A tryptophan set in a strand, with a tyrosine for company, is the most distinctive residue of this site, which otherwise consists largely of helices and charged loops. The target is a peptidoglycan binding-like domain-containing protein from Streptomyces, and the binder is an antibody Fv. None of these variants has been made or tested; structures and binding effects alike are predictions.

Target sequence: MNPCDDYSAVATTAGTAWLPVCSGTDTSCELRRGHRSPGVLALQVSLNQCYGQGILEDGDFGPVTERALKRAQAAAGTTVDGVYGPYTRDAMLHAGTWGDERLRYDGPGGK

Starting design: VH: QVQLVQSGAEVKKPGASVKVSCKASGYTFTRDWIHWVRQAPGQGLEWMGYIYPGFGTTKYNEKFKGKATMTSDTSASTAYMELSSLRSDDTAVYYCARKTFSINGLAYWGQGTTVTVSS VL: DIVMTQSPSTLSASVGDRVTITCKASQSIDDDLAWYQQKPGKAPKLLISDASTLQSGVPSRFSGSGSGTEFTLTISSLQPDDFATYFCQQFYITPLTFGQGTKLEIK

Predicted structure:
Amino acid sequence: MNPCDDYSAVATTAGTAWLPVCSGTDTSCELRRGHRSPGVLALQVSLNQCYGQGILEDGDFGPVTERALKRAQAAAGTTVDGVYGPYTRDAMLHAGTWGDERLRYDGPGGK
Amino acid sequence: QVQLVQSGAEVKKPGASVKVSCKASGYTFTRDWIHWVRQAPGQGLEWMGYIYPGFGTTKYNEKFKGKATMTSDTSASTAYMELSSLRSDDTAVYYCARKTFSINGLAYWGQGTTVTVSS
Amino acid sequence: DIVMTQSPSTLSASVGDRVTITCKASQSIDDDLAWYQQKPGKAPKLLISDASTLQSGVPSRFSGSGSGTEFTLTISSLQPDDFATYFCQQFYITPLTFGQGTKLEIK
């Protein structure tokens, strides 16, 4: 699966969220330890805003970001592996583009 | 050539507010952070916080929560920092600086804005 | 907060000297450290990022080393342009604290 090398404003049922993407707008991508990108930044913002992790928002997926993601995966009720992918994407809340919104993503096509 | 141009020096009385601007050029303003750093006369550097203009998200040094407010205007490629309820110990040079994704370091700095608070 | 402690606070040296400045972190910061040079009335200039990465346009006589809690900036052969104040800064966890500075003076 391609790394999420960027982010995009993506429509959800409840609003517009900042989601990690690859190839411009593809939300089917992954983030893991060692990645550095704008996609990592979007994940870190969501971890802080939606899950209170208080981590540095630097776009660098290090050990601190990995631990924060594991806590968010546990809270979201999905596999706790420290790897962001489509299952974690759909299970977790994401930072909205407006205000302090916390938004569930329905997956491609609103499923 | 990346350039950060800050607004001019300010002289203020205690209790007033000041808003320092930082106009960016030479890069995509929404794709990198703007950090704010202060330096009191004869003192070292103190990190105040950052804004990421792409999301409008901020992080403050707890010391400056309630004192400093960081905002941006993406249409003007300009970051702002407002200091409220000014006191004499807010007298300092205030810098903006750009941080990119590629390095841990602030490679591009504004020229600084001197804010003087005196009665 | 991570406390960054620089030593020495002031250093007197002559042109041509090898100079070493140290920065100690109160906890591990991996290699998330930057070094800056600042001259009076000027903004800081980034010399070294990520503990050891020399920035474009910075003379090769500058080098950085270290990881974890102890870091050094070395100037291999001091030049007249190098007399300034030097700061380290950690990028590991907010607040992104600076060291107190090292003033490098001409002997």
């Amino acid at each position: 699966m391609n790394p999420c090398d960027d982010y995009s404003a993506v429509a959800t049922t409840a609003g517009t969220a900042w989601l990690p993407v690859c190839s411009g707008t593809d939300t089917s991508c992954e983030l893991r330890r060692g990645h550095r990108s704008p996609g990592v930044l979007a994940l870190q913002v969501s971890l802080n805003q939606c899950y209170g992790q208080g981590i540095l928002e630097d776009g660098d997926f290090g050990p601190v970001t990995e631990r924060a993601l594991k806590r968010a995966q546990a809270a979201a009720g999905t596999t706790v592996d420290g790897v962001y992918g489509p299952y974690t994407r759909d299970a977790m809340l994401h930072a909205g583009t407006w205000g302090d919104e916390r938004l569930r993503y329905d997956g491609p096509g609103g499923k | 050539q990346v350039q950060l141009v800050q607004s001019g020096a300010e002289v203020k009385k205690p209790g007033a507010s000041v808003k320092v601007s930082c106009k960016a050029s030479g890069y995509t303003f929404t794709r990198d952070w703007i950090h704010w750093v202060r330096q009191a006369p004869g003192q070292g550097l103190e990190w105040m916080g950052y804004i990421y203009p792409g999301f409008g998200t901020t992080k403050y040094n707890e010391k400056f929560k309630g004192k400093a407010t960081m905002t941006s205007d993406t249409s003007a490629s300009t970051a702002y920092m407002e200091l409220s309820s000014l006191r004499s110990d807010d007298t300092a040079v205030y810098y903006c600086a750009r941080k990119t994704f590629s390095i841990n370091g602030l490679a591009y700095w504004g020229q600084g804005t001197t804010v003087t608070v005196s009665s | 907060d991570i406390v960054m402690t620089q030593s020495p606070s002031t250093l007197s040296a002559s042109v041509g000297d090898r100079v070493t400045i140290t920065c100690k972190a109160s906890q591990s910061i991996d290699d998330d450290l930057a070094w800056y040079q600042q001259k009076p009335g000027k903004a800081p200039k980034l010399l070294i990022s990520d503990a050891s990465t020399l920035q474009s346009g910075v003379p090769s006589r500058f080098s950085g080393s270290g990881s974890g809690t102890e870091f050094t900036l070395t100037i291999s052969s001091l030049q007249p342009d190098d007399f300034a104040t030097y700061f380290c800064q950690q990028f590991y966890i907010t607040p992104l604290t600076f060291g107190q500075g090292t003033k490098l003076e001409i002997k």

HC and LC mark the binder's heavy and light chains, each numbered sequentially. At the start, HC R31, W33, Y52, F55 and F101 cover the target surface around Y7, L41 and E57, while LC Y92 and L96 rest on target V64 and L56.

## Round 1: HC D32S/LC D32R

Variant HC D32S/LC D32R has higher predicted affinity than the starting design. Neither aspartate has a stable partner on the target, nor does the new serine. LC R32, in CDR-L1, forms a salt bridge with target D60, although it also approaches the positive target R36. The bridge plausibly outweighs that repulsion, but an indirect contribution from the serine remains possible. This variant becomes the current lead.

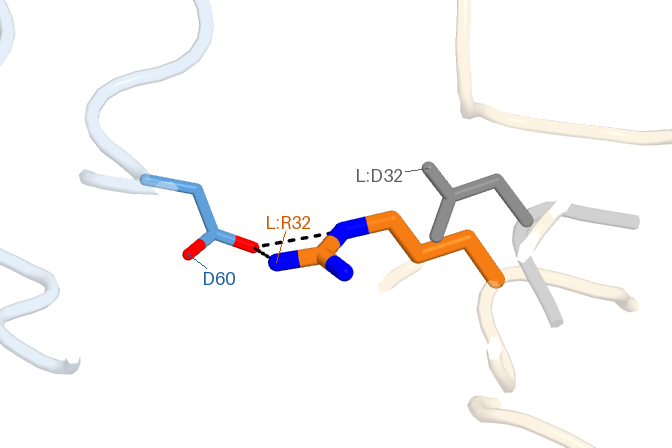
LC D32R beside target D60, with the old side chain gray, the new one orange and the target blue. Here and below, any dashes link polar atoms that lie close in one sampled model; the description keeps to bonds found in a majority of the models.

## Round 2: HC R31Y/LC T94G

Next is HC R31Y/LC T94G, which is predicted to help binding. In CDR-H1, tyrosine trades the salt bridge to target D6 and hydrogen bond to Y7 for a hydrogen bond to D6 and packing across D6, Y7 and P38. LC position 94, in CDR-L3, only grazes target L56 either way. HC K59 now settles against that leucine, while HC F55 leaves target A42. Credit cannot be divided, and both mutations carry forward.

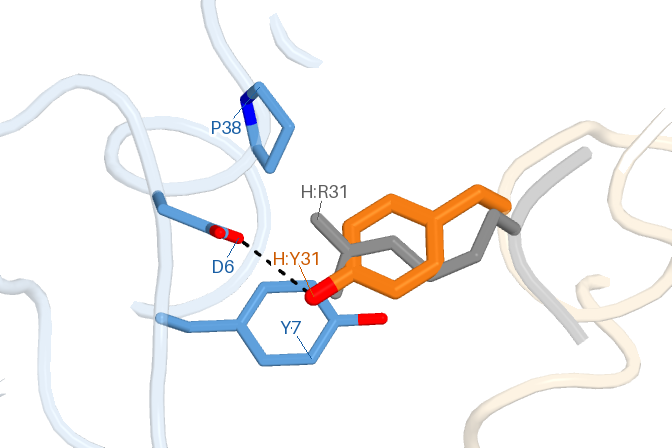
HC R31Y with target D6, Y7 and P38.

## Round 3: HC F101Y/LC R32A

The HC F101Y/LC R32A mutant looks like a large step backward in the predictions. The CDR-H3 tyrosine covers target S37, P38, L41 and G59 just as phenylalanine does. Alanine removes the salt bridge to target D60, which also loses its hydrogen bond from HC N104. Abandoning that carboxylate is the likelier cause, though the added hydroxyl may cost something too.

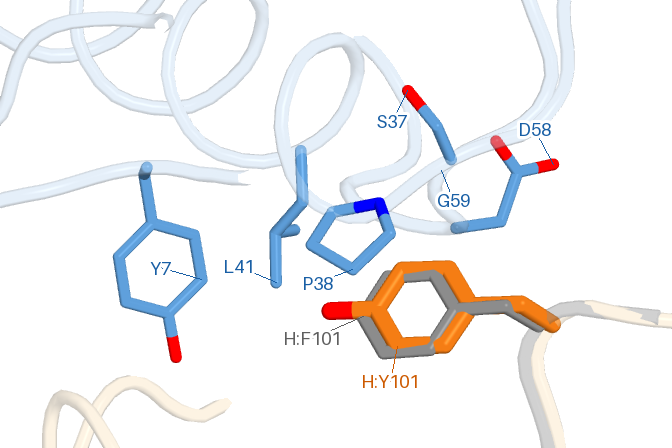
HC F101Y among target S37, P38, L41 and G59.

## Round 4: HC F101Y/N104L

Modelled engagement of the target wanes with HC F101Y/N104L. The tyrosine again keeps the ring's contacts. Leucine, also in CDR-H3, cannot replace asparagine's hydrogen bond to target D60 and merely brushes it and R36. New contacts from HC W33 to target G59 and from LC D30 to target R33 do not rescue the variant. As in round 3, the hydroxyl's effect cannot be separated from the loss at target D60.

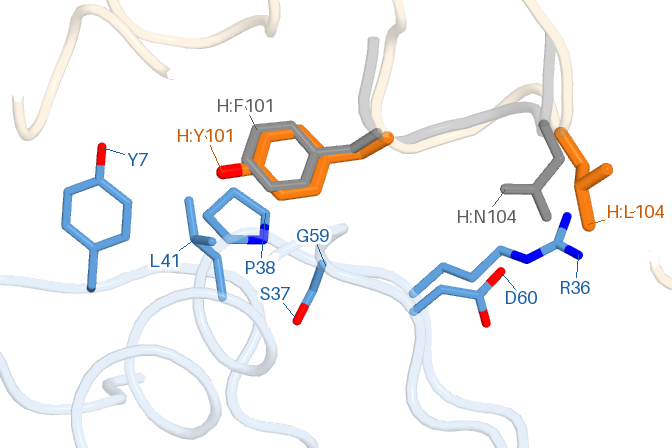
HC F101Y/N104L with target R36, P38, L41 and D60.

## Round 5: HC Y31R/LC F91S

With HC Y31R/LC F91S in the binder, predicted affinity rises. The restored arginine regains its salt bridge to target D6 and hydrogen bond to Y7. LC position 91, in CDR-L3, only skims target L56 and D58 before and after.

Hydrogen bonds shift elsewhere. HC Y50 gains one to target E57, and HC K59 and K99 reach the backbones of target G54 and D58, while HC S102 and N104 lose theirs to target R36 and D60. The smaller serine may let the loops settle differently. This variant becomes the current lead.

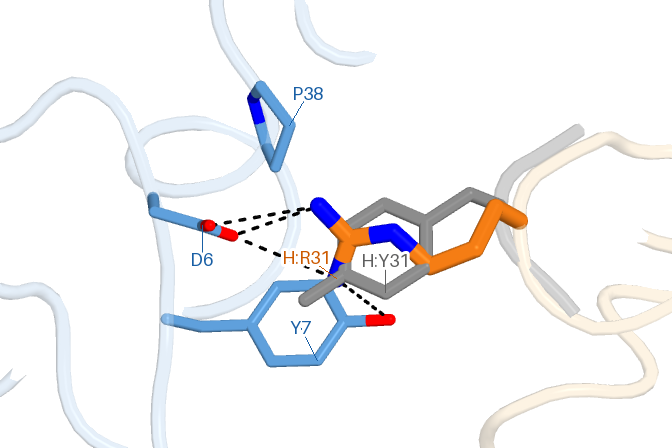
HC Y31R with target D6, Y7 and P38.

## Round 6: LC Y92P/G94R

LC Y92P/G94R, compared with the current lead, is predicted to reduce affinity sharply. Proline gives up the tyrosine's packing against target P63 and V64 and may constrain CDR-L3. The arginine takes over the target G54 backbone and L56 from HC K59, which pairs with target E57 instead. One reading is that a useful aromatic contact is lost while others merely change hands.

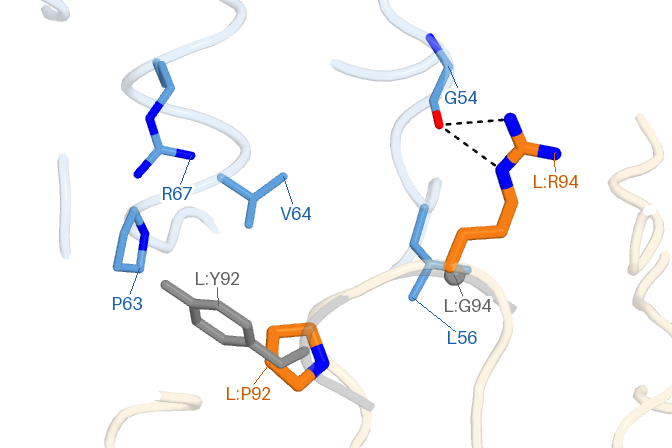
LC Y92P/G94R with target G54, L56, P63 and V64.

## Round 7: HC F55P/LC L96R

The next pair, HC F55P/LC L96R, is expected to hurt binding badly. In CDR-H2, phenylalanine lies across target Y7, W18, L41 and V45, whereas proline hardly reaches Y7. The CDR-L3 arginine still meets target L56, but puts a charge beside a nonpolar side chain. Target E57 also loses packing from HC W33 and hydrogen bonds from HC Y50. Either mutation could be responsible.

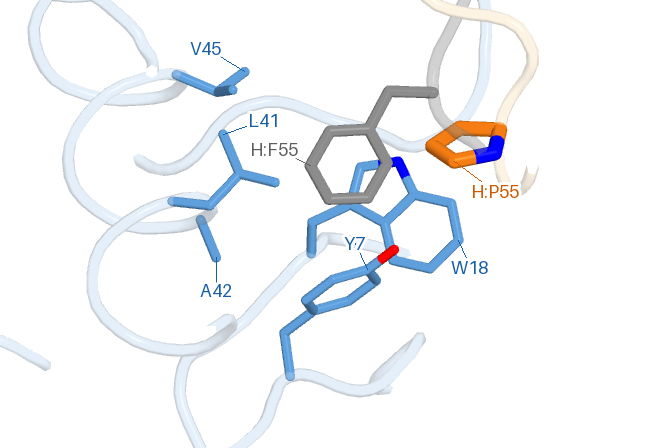
HC F55P facing target Y7, W18, L41 and V45.

## Round 8: HC R31Y/LC G94T

As modelled, the HC R31Y/LC G94T mutant looks like a major setback. Tyrosine again replaces the salt bridge to target D6 with a hydrogen bond and packing. Threonine, like glycine, scarcely meets target L56, yet HC Y50 loosens its hold on target E57 and HC K59 releases the target G54 backbone. Since the same tyrosine accompanies a gain in round 2, losing glycine is a reasonable suspect, though the backgrounds differ.

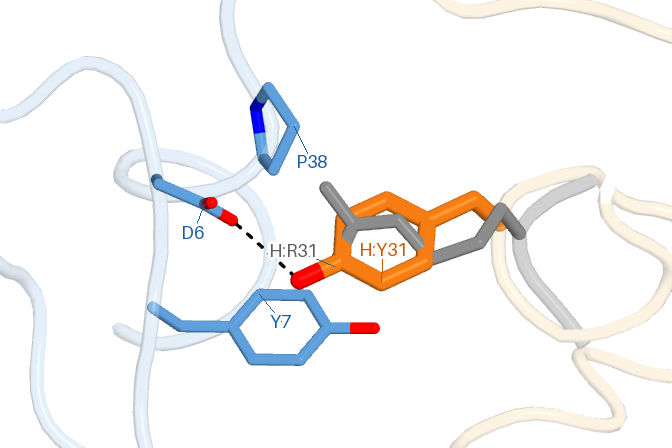
HC R31Y beside target D6, Y7 and P38.

## Round 9: HC K59R/LC D50Y

Predicted engagement persists essentially unchanged with HC K59R/LC D50Y. The CDR-H2 arginine keeps lysine's contacts with target G54 and L56, and bonds to the I55 backbone instead of packing there. In CDR-L2, tyrosine exchanges a salt bridge with target R36 for packing on it and hydrogen bonds to R36 and D60. The exchanges seem to balance, and the current lead stays.

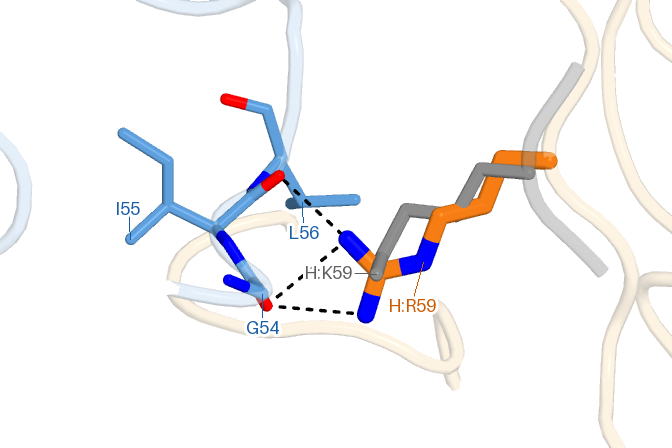
HC K59R along target G54, I55 and L56.

## Round 10: HC N104Y/LC G94A

When HC N104Y/LC G94A goes into the binder, computed affinity holds. The asparagine makes only glancing contact in the current lead, while tyrosine lies against target R36, G59 and D60 and bonds to the D58 and G59 backbones. Alanine adds packing with target L56. The contacts do not explain why this fuller interface brings no gain, and neither mutation is kept.

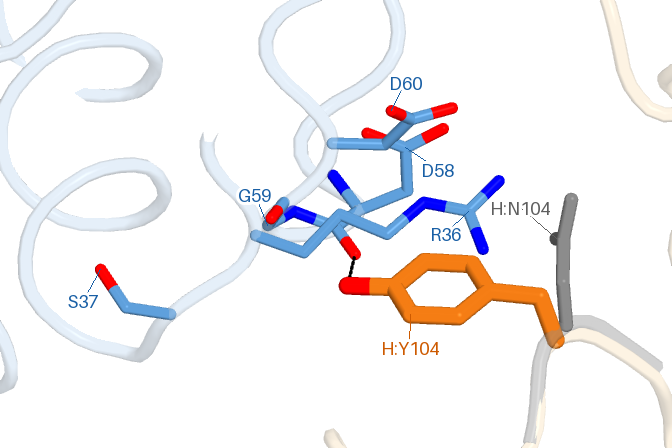
HC N104Y with target R36, D58, G59 and D60.

## Round 11: HC F55R/LC R32E

HC F55R/LC R32E is predicted to reduce affinity relative to the current lead. Arginine still reaches target Y7, W18 and V45, but misses L41 and brings charge to a hydrophobic patch. Glutamate replaces the salt bridge to target D60 with a like charge near D58 and D60. HC R31, Y50 and K99 also lose hydrogen bonds. Both mutations are plausible chemical mismatches.

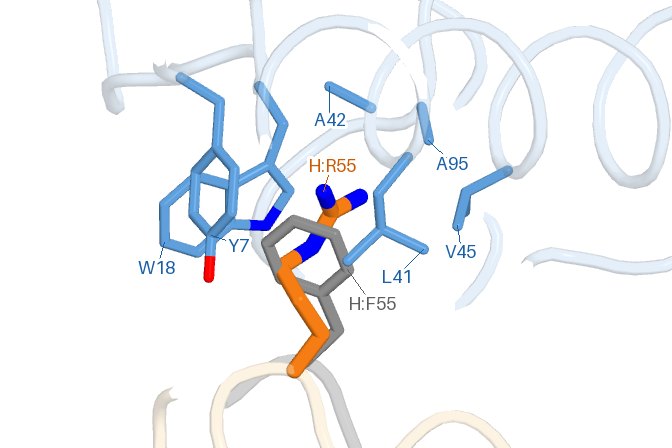
HC F55R facing target Y7, W18, L41 and V45.

## Round 12: HC W33D/F101E

Variant HC W33D/F101E has far lower predicted affinity than the current lead. The CDR-H1 tryptophan normally covers target L41, E57 and D58 and bonds to the E57 backbone, while the phenylalanine shares L41. The variant cannot be placed reliably, so its contacts are unknown. Replacing both rings with acids probably removes hydrophobic burial and repels the target's acidic loop.

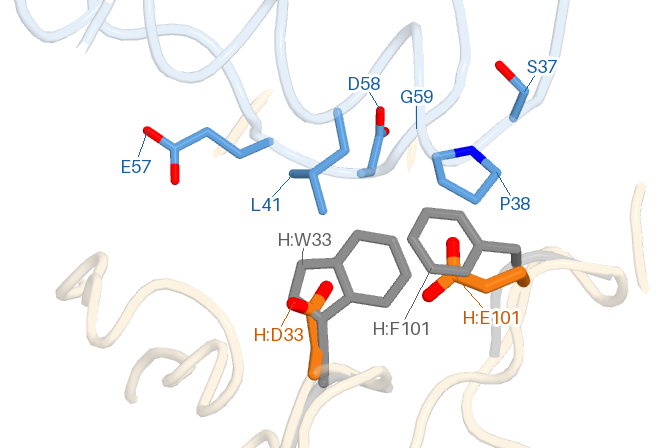
HC W33D/F101E laid onto the earlier design's pose, with target P38, L41, E57 and D58.

## Round 13: HC Y50R/F55V

Turning to HC Y50R/F55V, the prediction is that it hurts binding severely. The CDR-H2 arginine keeps the hydrogen bond to the target E57 backbone and forms a salt bridge with its side chain, but lacks tyrosine's packing. Valine retains target Y7 and W18 and loses L41 and V45. HC K59 and R31 shed contacts, although LC Y92 gains a hydrogen bond to target R67. A new salt bridge evidently does not guarantee a better design.

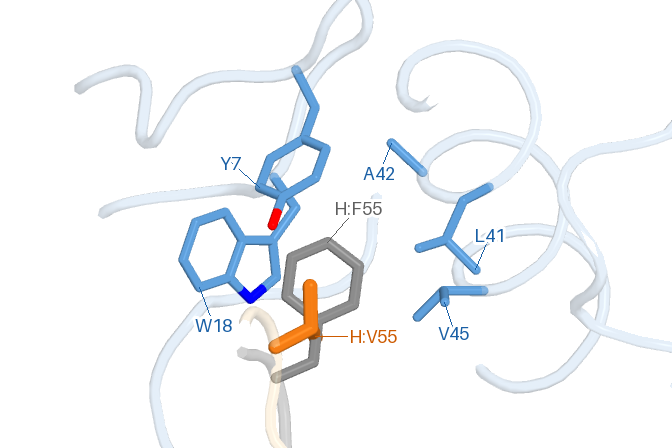
HC F55V facing target Y7, W18, L41 and V45.

## Round 14: HC F55V/K59N

The HC F55V/K59N mutant looks like a wash for predicted binding. Valine again reaches only target Y7 and W18, and asparagine drops the bond to target G54, just brushing I55 and L56. HC T57 may compensate by packing against target V45 and E57 and hydrogen bonding to the latter. Valine is therefore tolerable here, which suggests HC Y50R is the larger problem in round 13. The current lead stays.

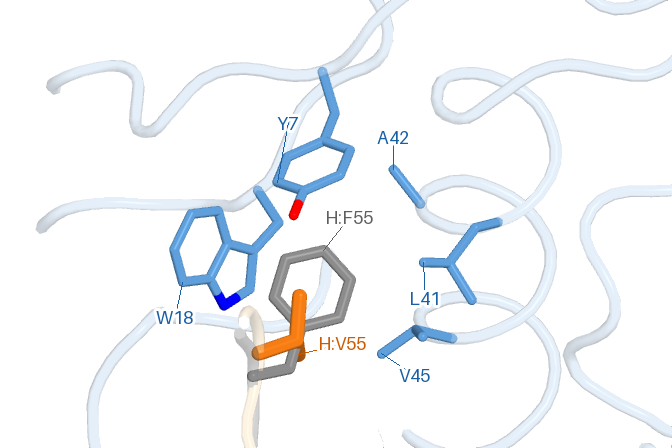
HC F55V with target Y7, W18, L41, A42 and V45.

## Round 15: HC W33F/F55Y

Computed engagement of the target weakens with HC W33F/F55Y. Phenylalanine preserves the packing on target L41, E57 and D58, but has no indole NH to offer the E57 backbone. Tyrosine keeps target Y7, W18 and V45 and swaps L41 for A42. HC R31, Y50 and K59 lose hydrogen bonds, while HC T57 and N104 gain contacts. Aromatic character alone appears insufficient at one or both positions.

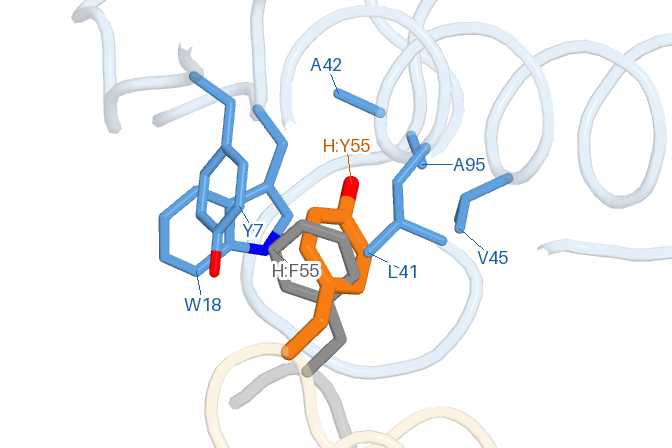
HC F55Y facing target Y7, W18, A42 and V45.

## The resulting design

The best design is the round 5 variant, predicted to bind far better than the start, with a confidently modelled interface. It carries HC D32S and LC D32R/F91S/T94G, with the original arginine back at HC position 31.

Final design: VH: QVQLVQSGAEVKKPGASVKVSCKASGYTFTRSWIHWVRQAPGQGLEWMGYIYPGFGTTKYNEKFKGKATMTSDTSASTAYMELSSLRSDDTAVYYCARKTFSINGLAYWGQGTTVTVSS VL: DIVMTQSPSTLSASVGDRVTITCKASQSIDDRLAWYQQKPGKAPKLLISDASTLQSGVPSRFSGSGSGTEFTLTISSLQPDDFATYFCQQSYIGPLTFGQGTKLEIK

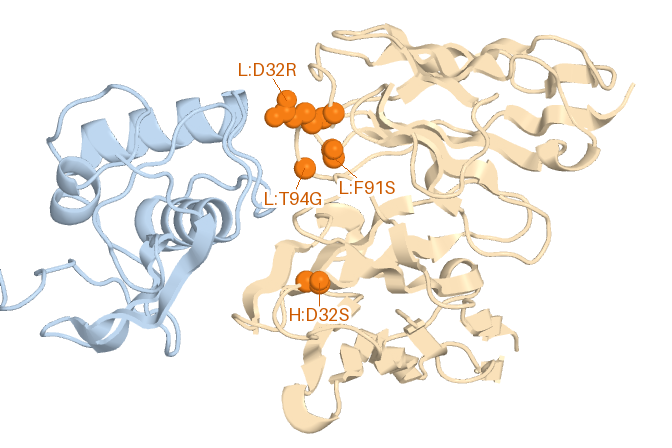
The whole final complex, with the target pale blue, the binder pale orange and side chains that differ from the start as orange spheres.

## What the target wants

The predictions favor an aromatic core, with HC W33 and F101 around target L41, HC Y50 on target E57, and HC Y52, never varied, on target Y7. HC position 55 suits a nonpolar side chain against target Y7 and W18: phenylalanine covers more of the patch, though valine passes alongside HC K59N. LC Y92 and L96 extend the packing to target P63, V64 and L56.

Around that core, the favored design matches charges, pairing LC R32 with target D60, HC R31 with target D6, and LC D50 with target R36. It keeps LC positions 91 and 94 small. HC positions 59 and 104 and LC position 50 accept some alternatives without predicted gain.

The predictions argue against acids facing the target's E57 to D60 loop, stripping target D60 of its partners, and proline or charged residues in place of the main packing side chains. Because the mutations come in pairs, these single-position preferences remain inferences.